# Interface mutations in a nanobody against an HTH-like domain-containing protein

The target is an HTH-like domain-containing protein from Actinomycetes.

Target sequence: MSRWCPQDRFRLVAELHDDGVRVRRACHALGVSPSGYYEWRNRAPSKTAIRHAWLTDLIAQIHDASRGTYGQSRVHAELVYSHGITVGHNTIAMLMSRASLSGLPLRRKAKRVPRP

Starting nanobody, numbered sequentially along the chain: QVQLQESGGGTVQPGGSLKLSCSAAPEIVRRGYPVGWFRQAPGQEREFVAGIFWRSGAAYYADSVKGRFTISRDNAMNAVYLQMNSVKAEDTAVYYCAAAKGGDLGGDASDVDYWGQGTQVTVSS

Computed backbone of the complex, before any changes:
């Protein structure tokens, strides 16, 4: 069931705790130790974690500005061309998935079998 | 050209409070670059204090200031604030507003692209 990395599980512990679930109970349910959770919570975030949180914040801004229509390809183009940010498509896809952001399908060339 | 400008520094007693302000250029806010605070005590290197994101207001802190300092922002004023509570002698430093174009504002001064001029905070009896 839980193939989540320890960091993702710790984030869920924090969310459950914010909702009133005791830390020990949340840790038990998510298969992590309370001591590991407190170590994780007290660590300064890594450079990558900070960059990803920042990108997620900016992605949400771009997505909202599009009224929810932009998918990962349009979000990526906006970041690169309007904001001057170097970032890969896979990173954008991952961050949008984690934030539950999606858009409308990208416009495709029409494919029709001609009929006389 | 001035991109970040601090104000609000001064002398404060141990256990007291002080609020710092940083005015950010419109381009920094428009591009969404994170803004935050570093500090430099005499004879020390600049160290990260706190950072914040413009849209969400999500904030993050160095371990040494968690629970005592609060960072906030005002999007209408293009401003970021550092509320310093329960200050200690080791908080004495020049405080710098900082921004990072790469989005990784947090821990290493070499990642900072824009610095303010700095504002002195002195904690003394």
């Amino acid at each position: 069931m839980s193939r989540w990395c320890p960091q993702d599980r710790f984030r869920l512990v924090a969310e459950l705790h914010d909702d009133g679930v005791r830390v020990r109970r949340a840790c038990h349910a998510l298969g992590v130790s309370p001591s590991g959770y407190y170590e994780w919570r007290n660590r300064a975030p890594s450079k990558t974690a900070i960059r990803h949180a920042w990108l997620t914040d900016l992605i949400a801004q771009i997505h909202d500005a599009s009224r929810g229509t932009y998918g990962q390809s349009r979000v990526h183009a906006e970041l690169v061309y309007s904001h001057g940010i170097t970032v890969g498509h896979n990173t954008i896809a991952m961050l949008m998935s984690r934030a539950s952001l999606s858009g409308l399908p990208l416009r495709r060339k029409a494919k029709r079998v001609p009929r006389p | 050209q001035v991109q970040l400008q601090e104000s609000g520094g001064g002398t404060v007693q141990p256990g007291g409070s002080l609020k710092l302000s940083c005015s950010a250029a419109p381009e920094i806010v428009r591009r969404g670059y994170p803004v935050g605070w570093f500090r430099q005590a005499p004879g020390q290197e600049r160290e990260f204090v706190a950072g914040i994101f413009w849209r969400s207001g999500a904030a993050y802190y160095a371990d040494s200031v968690k629970g005592r300092f609060t960072i906030s922002r005002d999007n209408a004023m293009n401003a970021v604030y550092l509320q310093m509570n329960s200050v200690k002698a080791e908080d004495t430093a020049v405080y710098y507003c900082a921004a990072a174009k790469g989005g990784d504002l947090g821990g290493d001064a070499s990642d900072v692209d824009y610095w303010g001029q700095g504002t002195q905070v002195t904690v003394s009896s």

All structures here, and every effect on binding described below, come from a structure prediction model; none was measured in a laboratory.

## CDR2 position 60 and the CDR3 stretch near R51

Step 1 tests Y60Q in CDR2. The result is a predicted loss, and the starting design remains the running best. Y60 packs against P45 and I50 of the target, whereas the model cannot place Q60 with confidence. Glutamine is polar and has no aromatic ring, so it is probably a poorer partner for these two nonpolar residues.

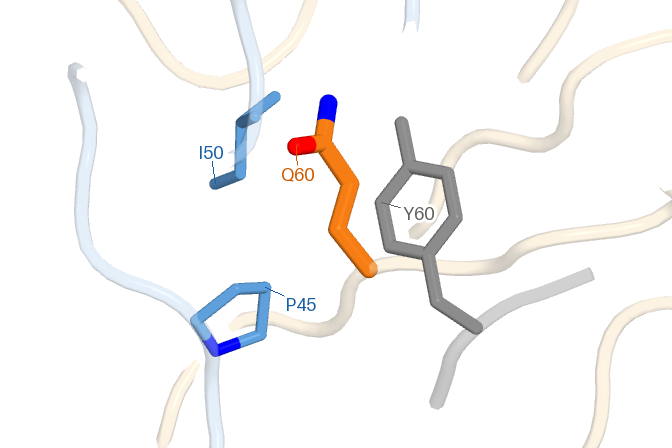
Y60Q, with the old side chain in gray, the new one in orange and target residues P45 and I50 in blue. In every panel, a dashed line is a polar contact in that particular model; the text counts only contacts that most of the models share.

Step 2 turns to CDR3 with D104Q. This brings a predicted gain, and the mutation is carried forward. D104 makes only marginal contact with the target's K47 and I50, while Q104 packs against R51. Charge does not explain the gain, since aspartate should suit these basic neighbors at least as well; the longer side chain of glutamine may simply reach the surface better.

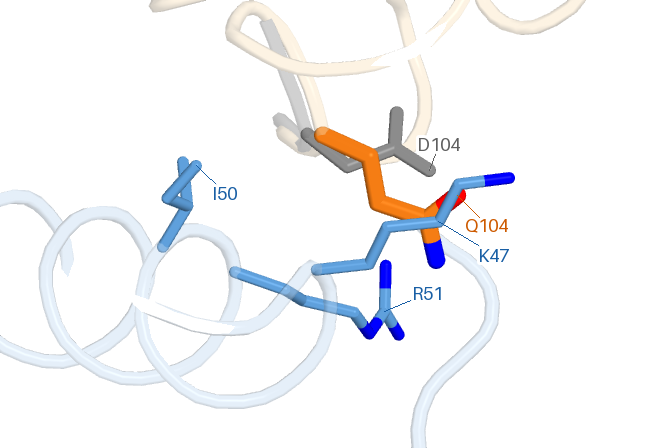
D104Q, shown with target residues K47, I50 and R51.

Step 3 combines G103P/Q104N, two adjacent CDR3 mutations. Together they cause a large predicted loss, so neither is kept. Before the change, G103 lies lightly against the target's I50, R51 and W54, and Q104 packs on R51; afterwards neither residue has a reliable position. Proline restricts the backbone and could disturb the loop, but the pair does not show which mutation is responsible.

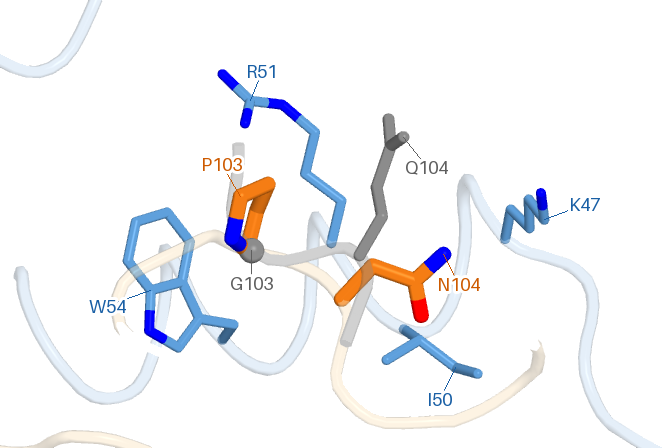
G103P/Q104N, shown with target residues K47, I50, R51 and W54.

## CDR2 position 55, facing D57 and D64

Step 4 pairs R55N in CDR2 with G103V in CDR3. Another large predicted loss follows, and the running best stands. R55 forms a salt bridge with the target's D64, hydrogen-bonds to D57 through its backbone, and packs along D57, A60 and Q61. Neither N55 nor V103 is placed confidently. Asparagine is shorter and uncharged, so it cannot replace the salt bridge, though G103V may account for part or all of the damage.

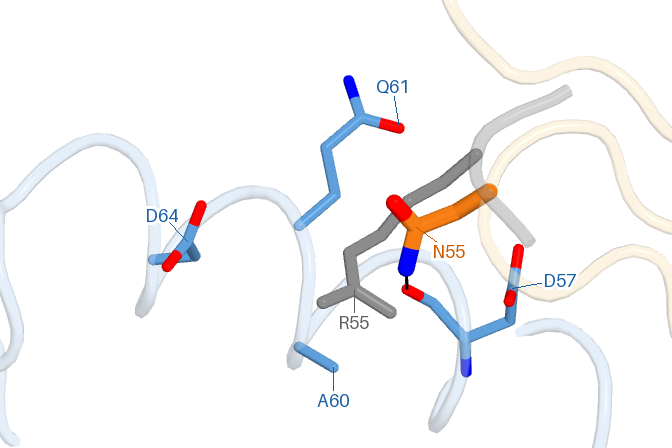
R55N from the pair R55N/G103V, shown with target residues D57, A60, Q61 and D64.

Step 5 returns to the same position with R55Y alone. Here the model reports a predicted gain, and Y55 enters the running best. The salt bridge to D64 disappears, but Y55 hydrogen-bonds to that residue, keeps the backbone hydrogen bond to D57, and packs on A60, Q61 and D64. In CDR3, Q104 no longer packs on R51. A plausible reading is that tyrosine combines a broad aromatic surface with a polar hydroxyl, which together make up for the lost charge.

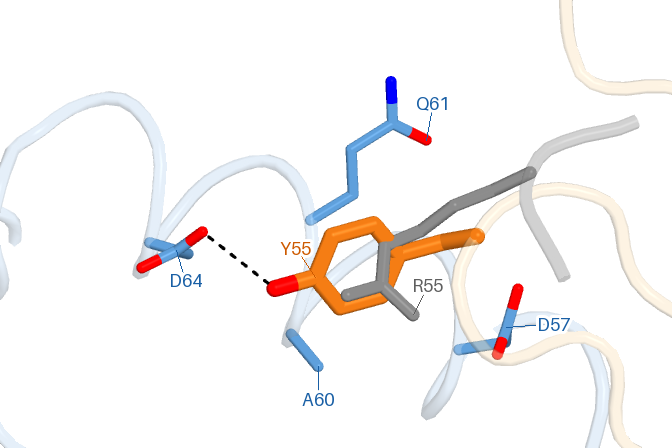
R55Y, shown with target residues D57, A60, Q61 and D64.

## Around K47 and I50

Step 6 tries Q104N by itself. Predicted binding is essentially unchanged, and Q104 is retained. In the current model Q104 packs on the target's K47, and N104 does the same. The two side chains share the same polar group and differ only in length, which seems to matter little here. This makes G103P the likelier source of the loss in step 3, although the residue at position 55 has changed since then.

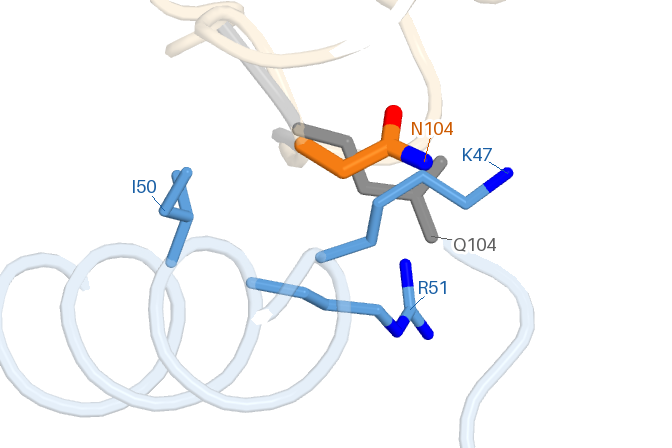
Q104N, shown with target residues K47, I50 and R51.

Step 7 makes the mutation Y60V. It gives a predicted loss and is dropped. Y60 now has only a slight contact with the target's I50, and V60 has no lasting contact at all. Valine is nonpolar, so polarity cannot be the whole story at this position; valine and glutamine are both smaller than tyrosine and lack its ring, which may be what counts.

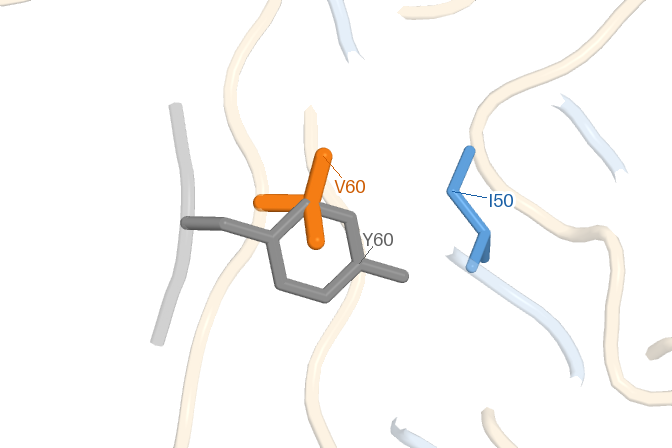
Y60V, shown with target residue I50.

Step 8 joins F53L in CDR2 to G107K in CDR3. The prediction shows no clear change, and the running best is left alone. L53 packs on the target's A53, W54 and D57, just as F53 does. K107 gains faint contacts with A44, P45, S46 and I50, where G107 had none, and the neighboring D108 now packs on K47. Leucine probably preserves enough nonpolar surface, but opposing effects from the two mutations could also cancel.

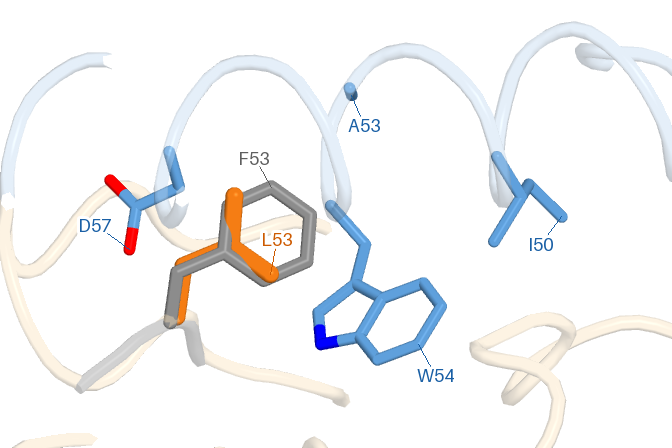
F53L from the pair F53L/G107K, shown with target residues I50, A53, W54 and D57.

## The edges: CDR1 near H83, CDR3 near K47

Step 9 moves to CDR1 with R31L. Predicted binding stays level, and R31 is kept. R31 packs on the target's H83 and hydrogen-bonds to it through its backbone; L31 retains only the packing. The contact with H83 therefore appears to contribute little, and the arginine's charge does not seem to be needed.

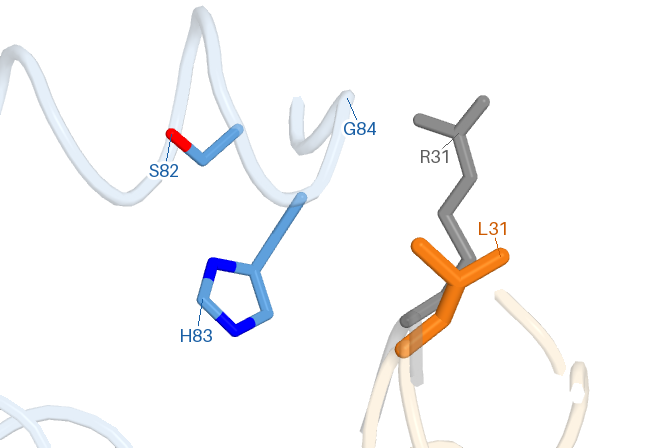
R31L, shown with target residues S82, H83 and G84.

Step 10 applies D111Q in CDR3. Again there is no appreciable predicted change, and D111 stays. D111 packs on the target's K47 and forms a salt bridge with it. Q111 is uncharged, so it loses the salt bridge but keeps the packing, while Q104 shifts onto R51. That new contact may offset the lost charge pair, or the pair may be worth little in this model.

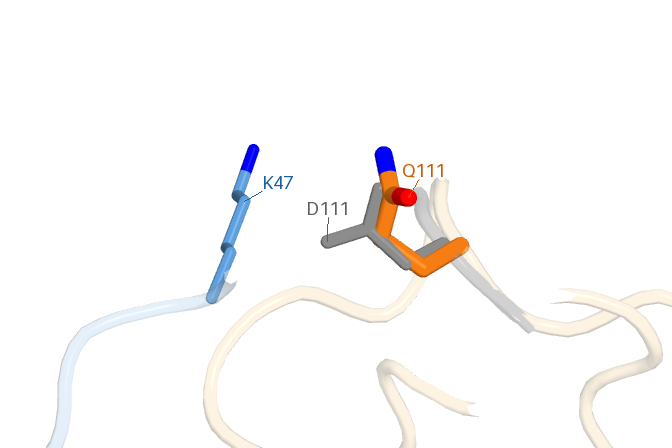
D111Q, shown with target residue K47.

Step 11 repeats D111Q together with G106Y, also in CDR3. This time the outcome is a predicted loss, and both mutations are discarded. Y106 packs on the target's A44, P45 and I50, which G106 hardly reaches beyond a light touch on I50. However, Q111 loses its hold on K47, and Y55 no longer packs on D64. Since D111Q alone is neutral, suspicion falls on the bulky tyrosine or on the combination: contact gained in one place may cost contact elsewhere.

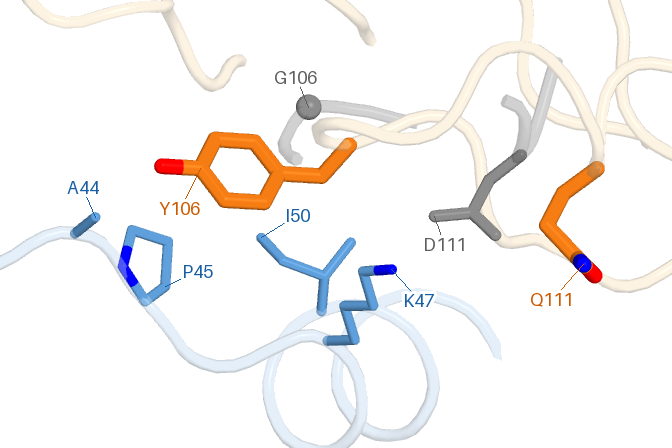
G106Y/D111Q, shown with target residues A44, P45, K47 and I50.

## The region around W54 and D57

Step 12 replaces the CDR2 phenylalanine with F53P. The predicted loss is large, and F53 remains. Phenylalanine packs on the target's A53, W54 and D57, whereas P53 has no dependable placement. Proline lacks the aromatic ring and stiffens the backbone; either could contribute.

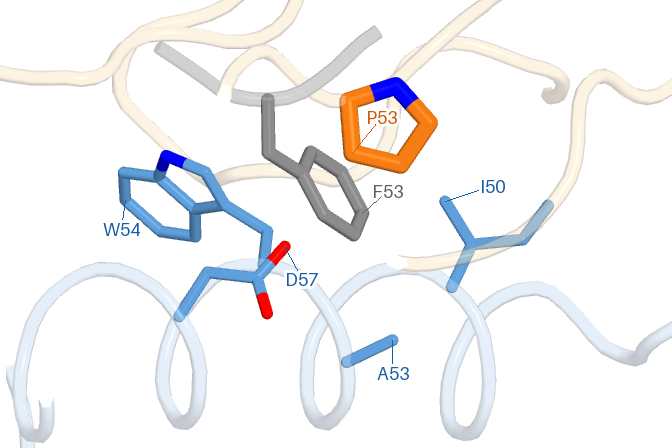
F53P, shown with target residues I50, A53, W54 and D57.

Step 13 places a proline in CDR3 with G102P. It too produces a large predicted loss and is rejected. G102 hydrogen-bonds to the target's R51 through its backbone. P102 packs on W54 instead, that hydrogen bond is gone, and the whole binding pose shifts, costing R31 its contacts with H83 and Q104 its packing on K47. Proline's constrained backbone is a likely cause.

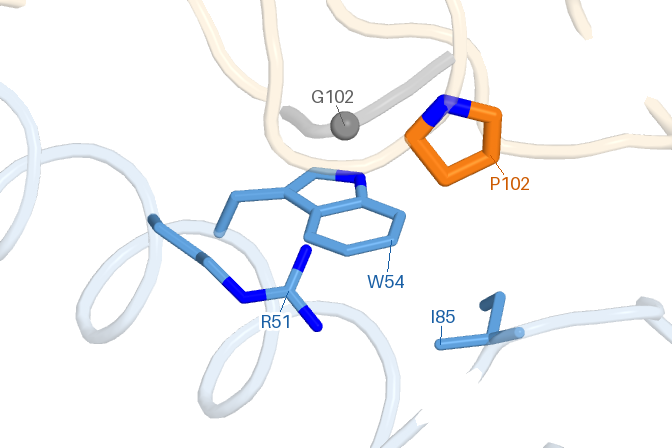
G102P, shown with target residues R51, W54 and I85.

Step 14 couples Y55S in CDR2 with Q104W in CDR3. The pair suffers a large predicted loss, leaving the running best intact. Y55's packing and its hydrogen bonds to D57 and D64 give way to a single hydrogen bond from S55 to the target's Q61. W104 packs on K47 and adds I50. Serine is probably too small to cover the surface tyrosine occupies, although the tryptophan's share of the loss is unknown.

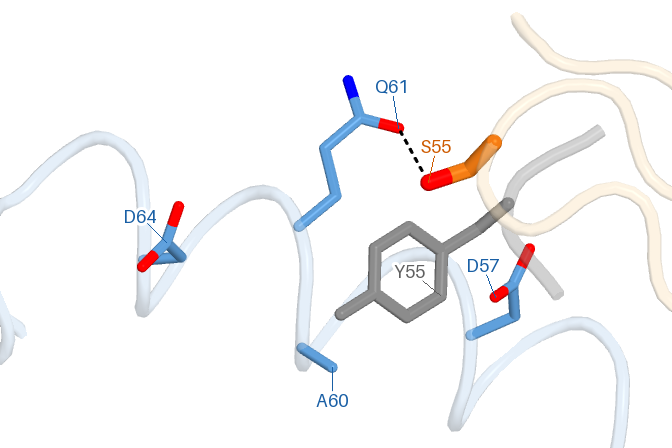
Y55S from the pair Y55S/Q104W, shown with target residues D57, A60, Q61 and D64.

Step 15 makes two small CDR3 changes, G102A/G106S. Predicted binding is about the same, and both glycines are retained. A102 preserves the backbone hydrogen bond to the target's R51, and S106 touches K47 and I50 only lightly, much as G106 touches I50. Alanine adds little bulk, which fits the idea that position 102 depends on its backbone more than on being glycine.

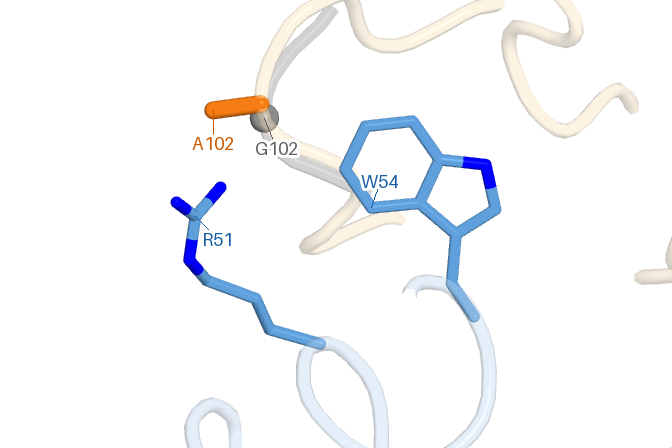
G102A from the pair G102A/G106S, shown with target residues R51 and W54.

Step 16 combines F53I in CDR2 with G103K in CDR3. The result is a large predicted loss, and the pair is abandoned. The model places neither new side chain reliably, so the contacts of F53 with A53, W54 and D57 and the light ones of G103 with I50, R51 and W54 are all in doubt. Isoleucine is nonpolar, like the leucine tolerated in step 8, so G103K, which brings positive charge near R51, may be the greater problem. The pair cannot settle this.

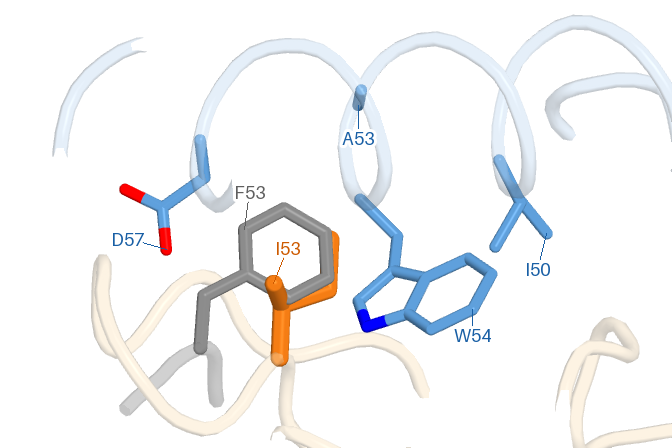
F53I from the pair F53I/G103K, shown with target residues I50, A53, W54 and D57.

Step 17 introduces G32H in CDR1 with S56M in CDR2. Together they yield a predicted gain, and both are carried forward. H32 keeps the backbone hydrogen bond of G32 to the target's W54, adds hydrogen bonds to D57 and Q61, and packs on D57 and L58. M56 gives up the side-chain hydrogen bond of S56 to D57 but keeps the backbone one, and packs on T56, D57 and A60. The pose also shifts: Q104 moves from K47 to R51, D108 packs on K47, and R31 leaves H83. The added side-chain surface probably helps, but the credit cannot be divided.

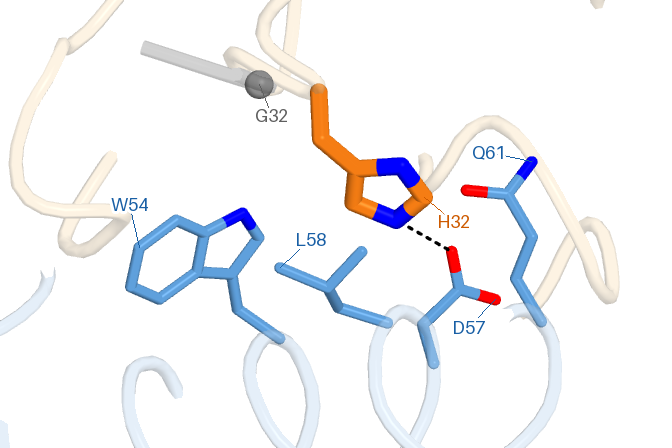
G32H from the pair G32H/S56M, shown with target residues W54, D57, L58 and Q61.

## The final design

The best design overall is the product of step 17, which carries D104Q, R55Y, G32H and S56M. Its predicted improvement over the start is large, though the model is only moderately confident in its interface.

Final design: QVQLQESGGGTVQPGGSLKLSCSAAPEIVRRHYPVGWFRQAPGQEREFVAGIFWYMGAAYYADSVKGRFTISRDNAMNAVYLQMNSVKAEDTAVYYCAAAKGGQLGGDASDVDYWGQGTQVTVSS

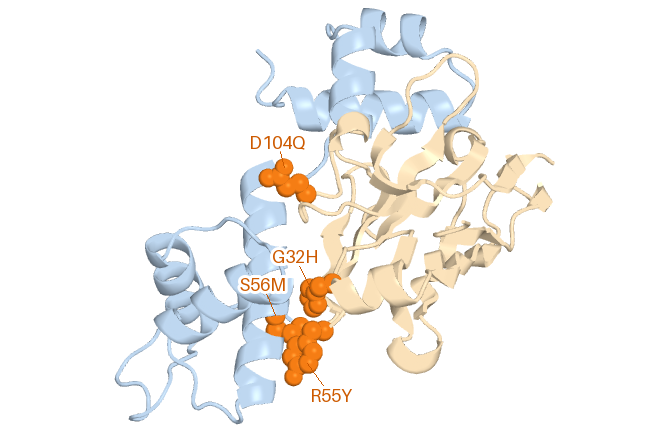
The whole final complex, with the target in pale blue, the binder in pale orange, and side chains that differ from the start as orange spheres.

## What this target wants from a binder

The predictions favor a binder that covers the target's helical surface from W54 to D64 with CDR1 and CDR2, while CDR3 lies against K47, I50 and R51.

In CDR2, position 53 calls for a nonpolar side chain against A53 and W54. Phenylalanine serves well and leucine appears tolerable, while proline is strongly disfavored. Position 55 favors tyrosine over arginine; the smaller asparagine and serine both appear in failing pairs, so their own effects remain uncertain. Position 60 favors tyrosine over glutamine or valine, near P45 and I50. Histidine at 32 and methionine at 56 are favored as a pair, with neither tested alone.

In CDR3, position 102 needs a backbone free to hydrogen-bond to R51: glycine works, alanine seems acceptable, and proline is best avoided. Glycine is the safe choice at 103, since proline, valine and lysine there each accompany a large predicted loss, always beside a second mutation. Position 104 prefers glutamine to aspartate and accepts asparagine. The acid at 111 can pair with K47, but appears replaceable by glutamine. At 106, small residues look safer than tyrosine.

The broader lesson is that added contact is no guarantee of a better prediction. Side chains that extend the interface are favored when the surrounding loops keep their places, and stiff or bulky replacements in CDR3 deserve particular caution.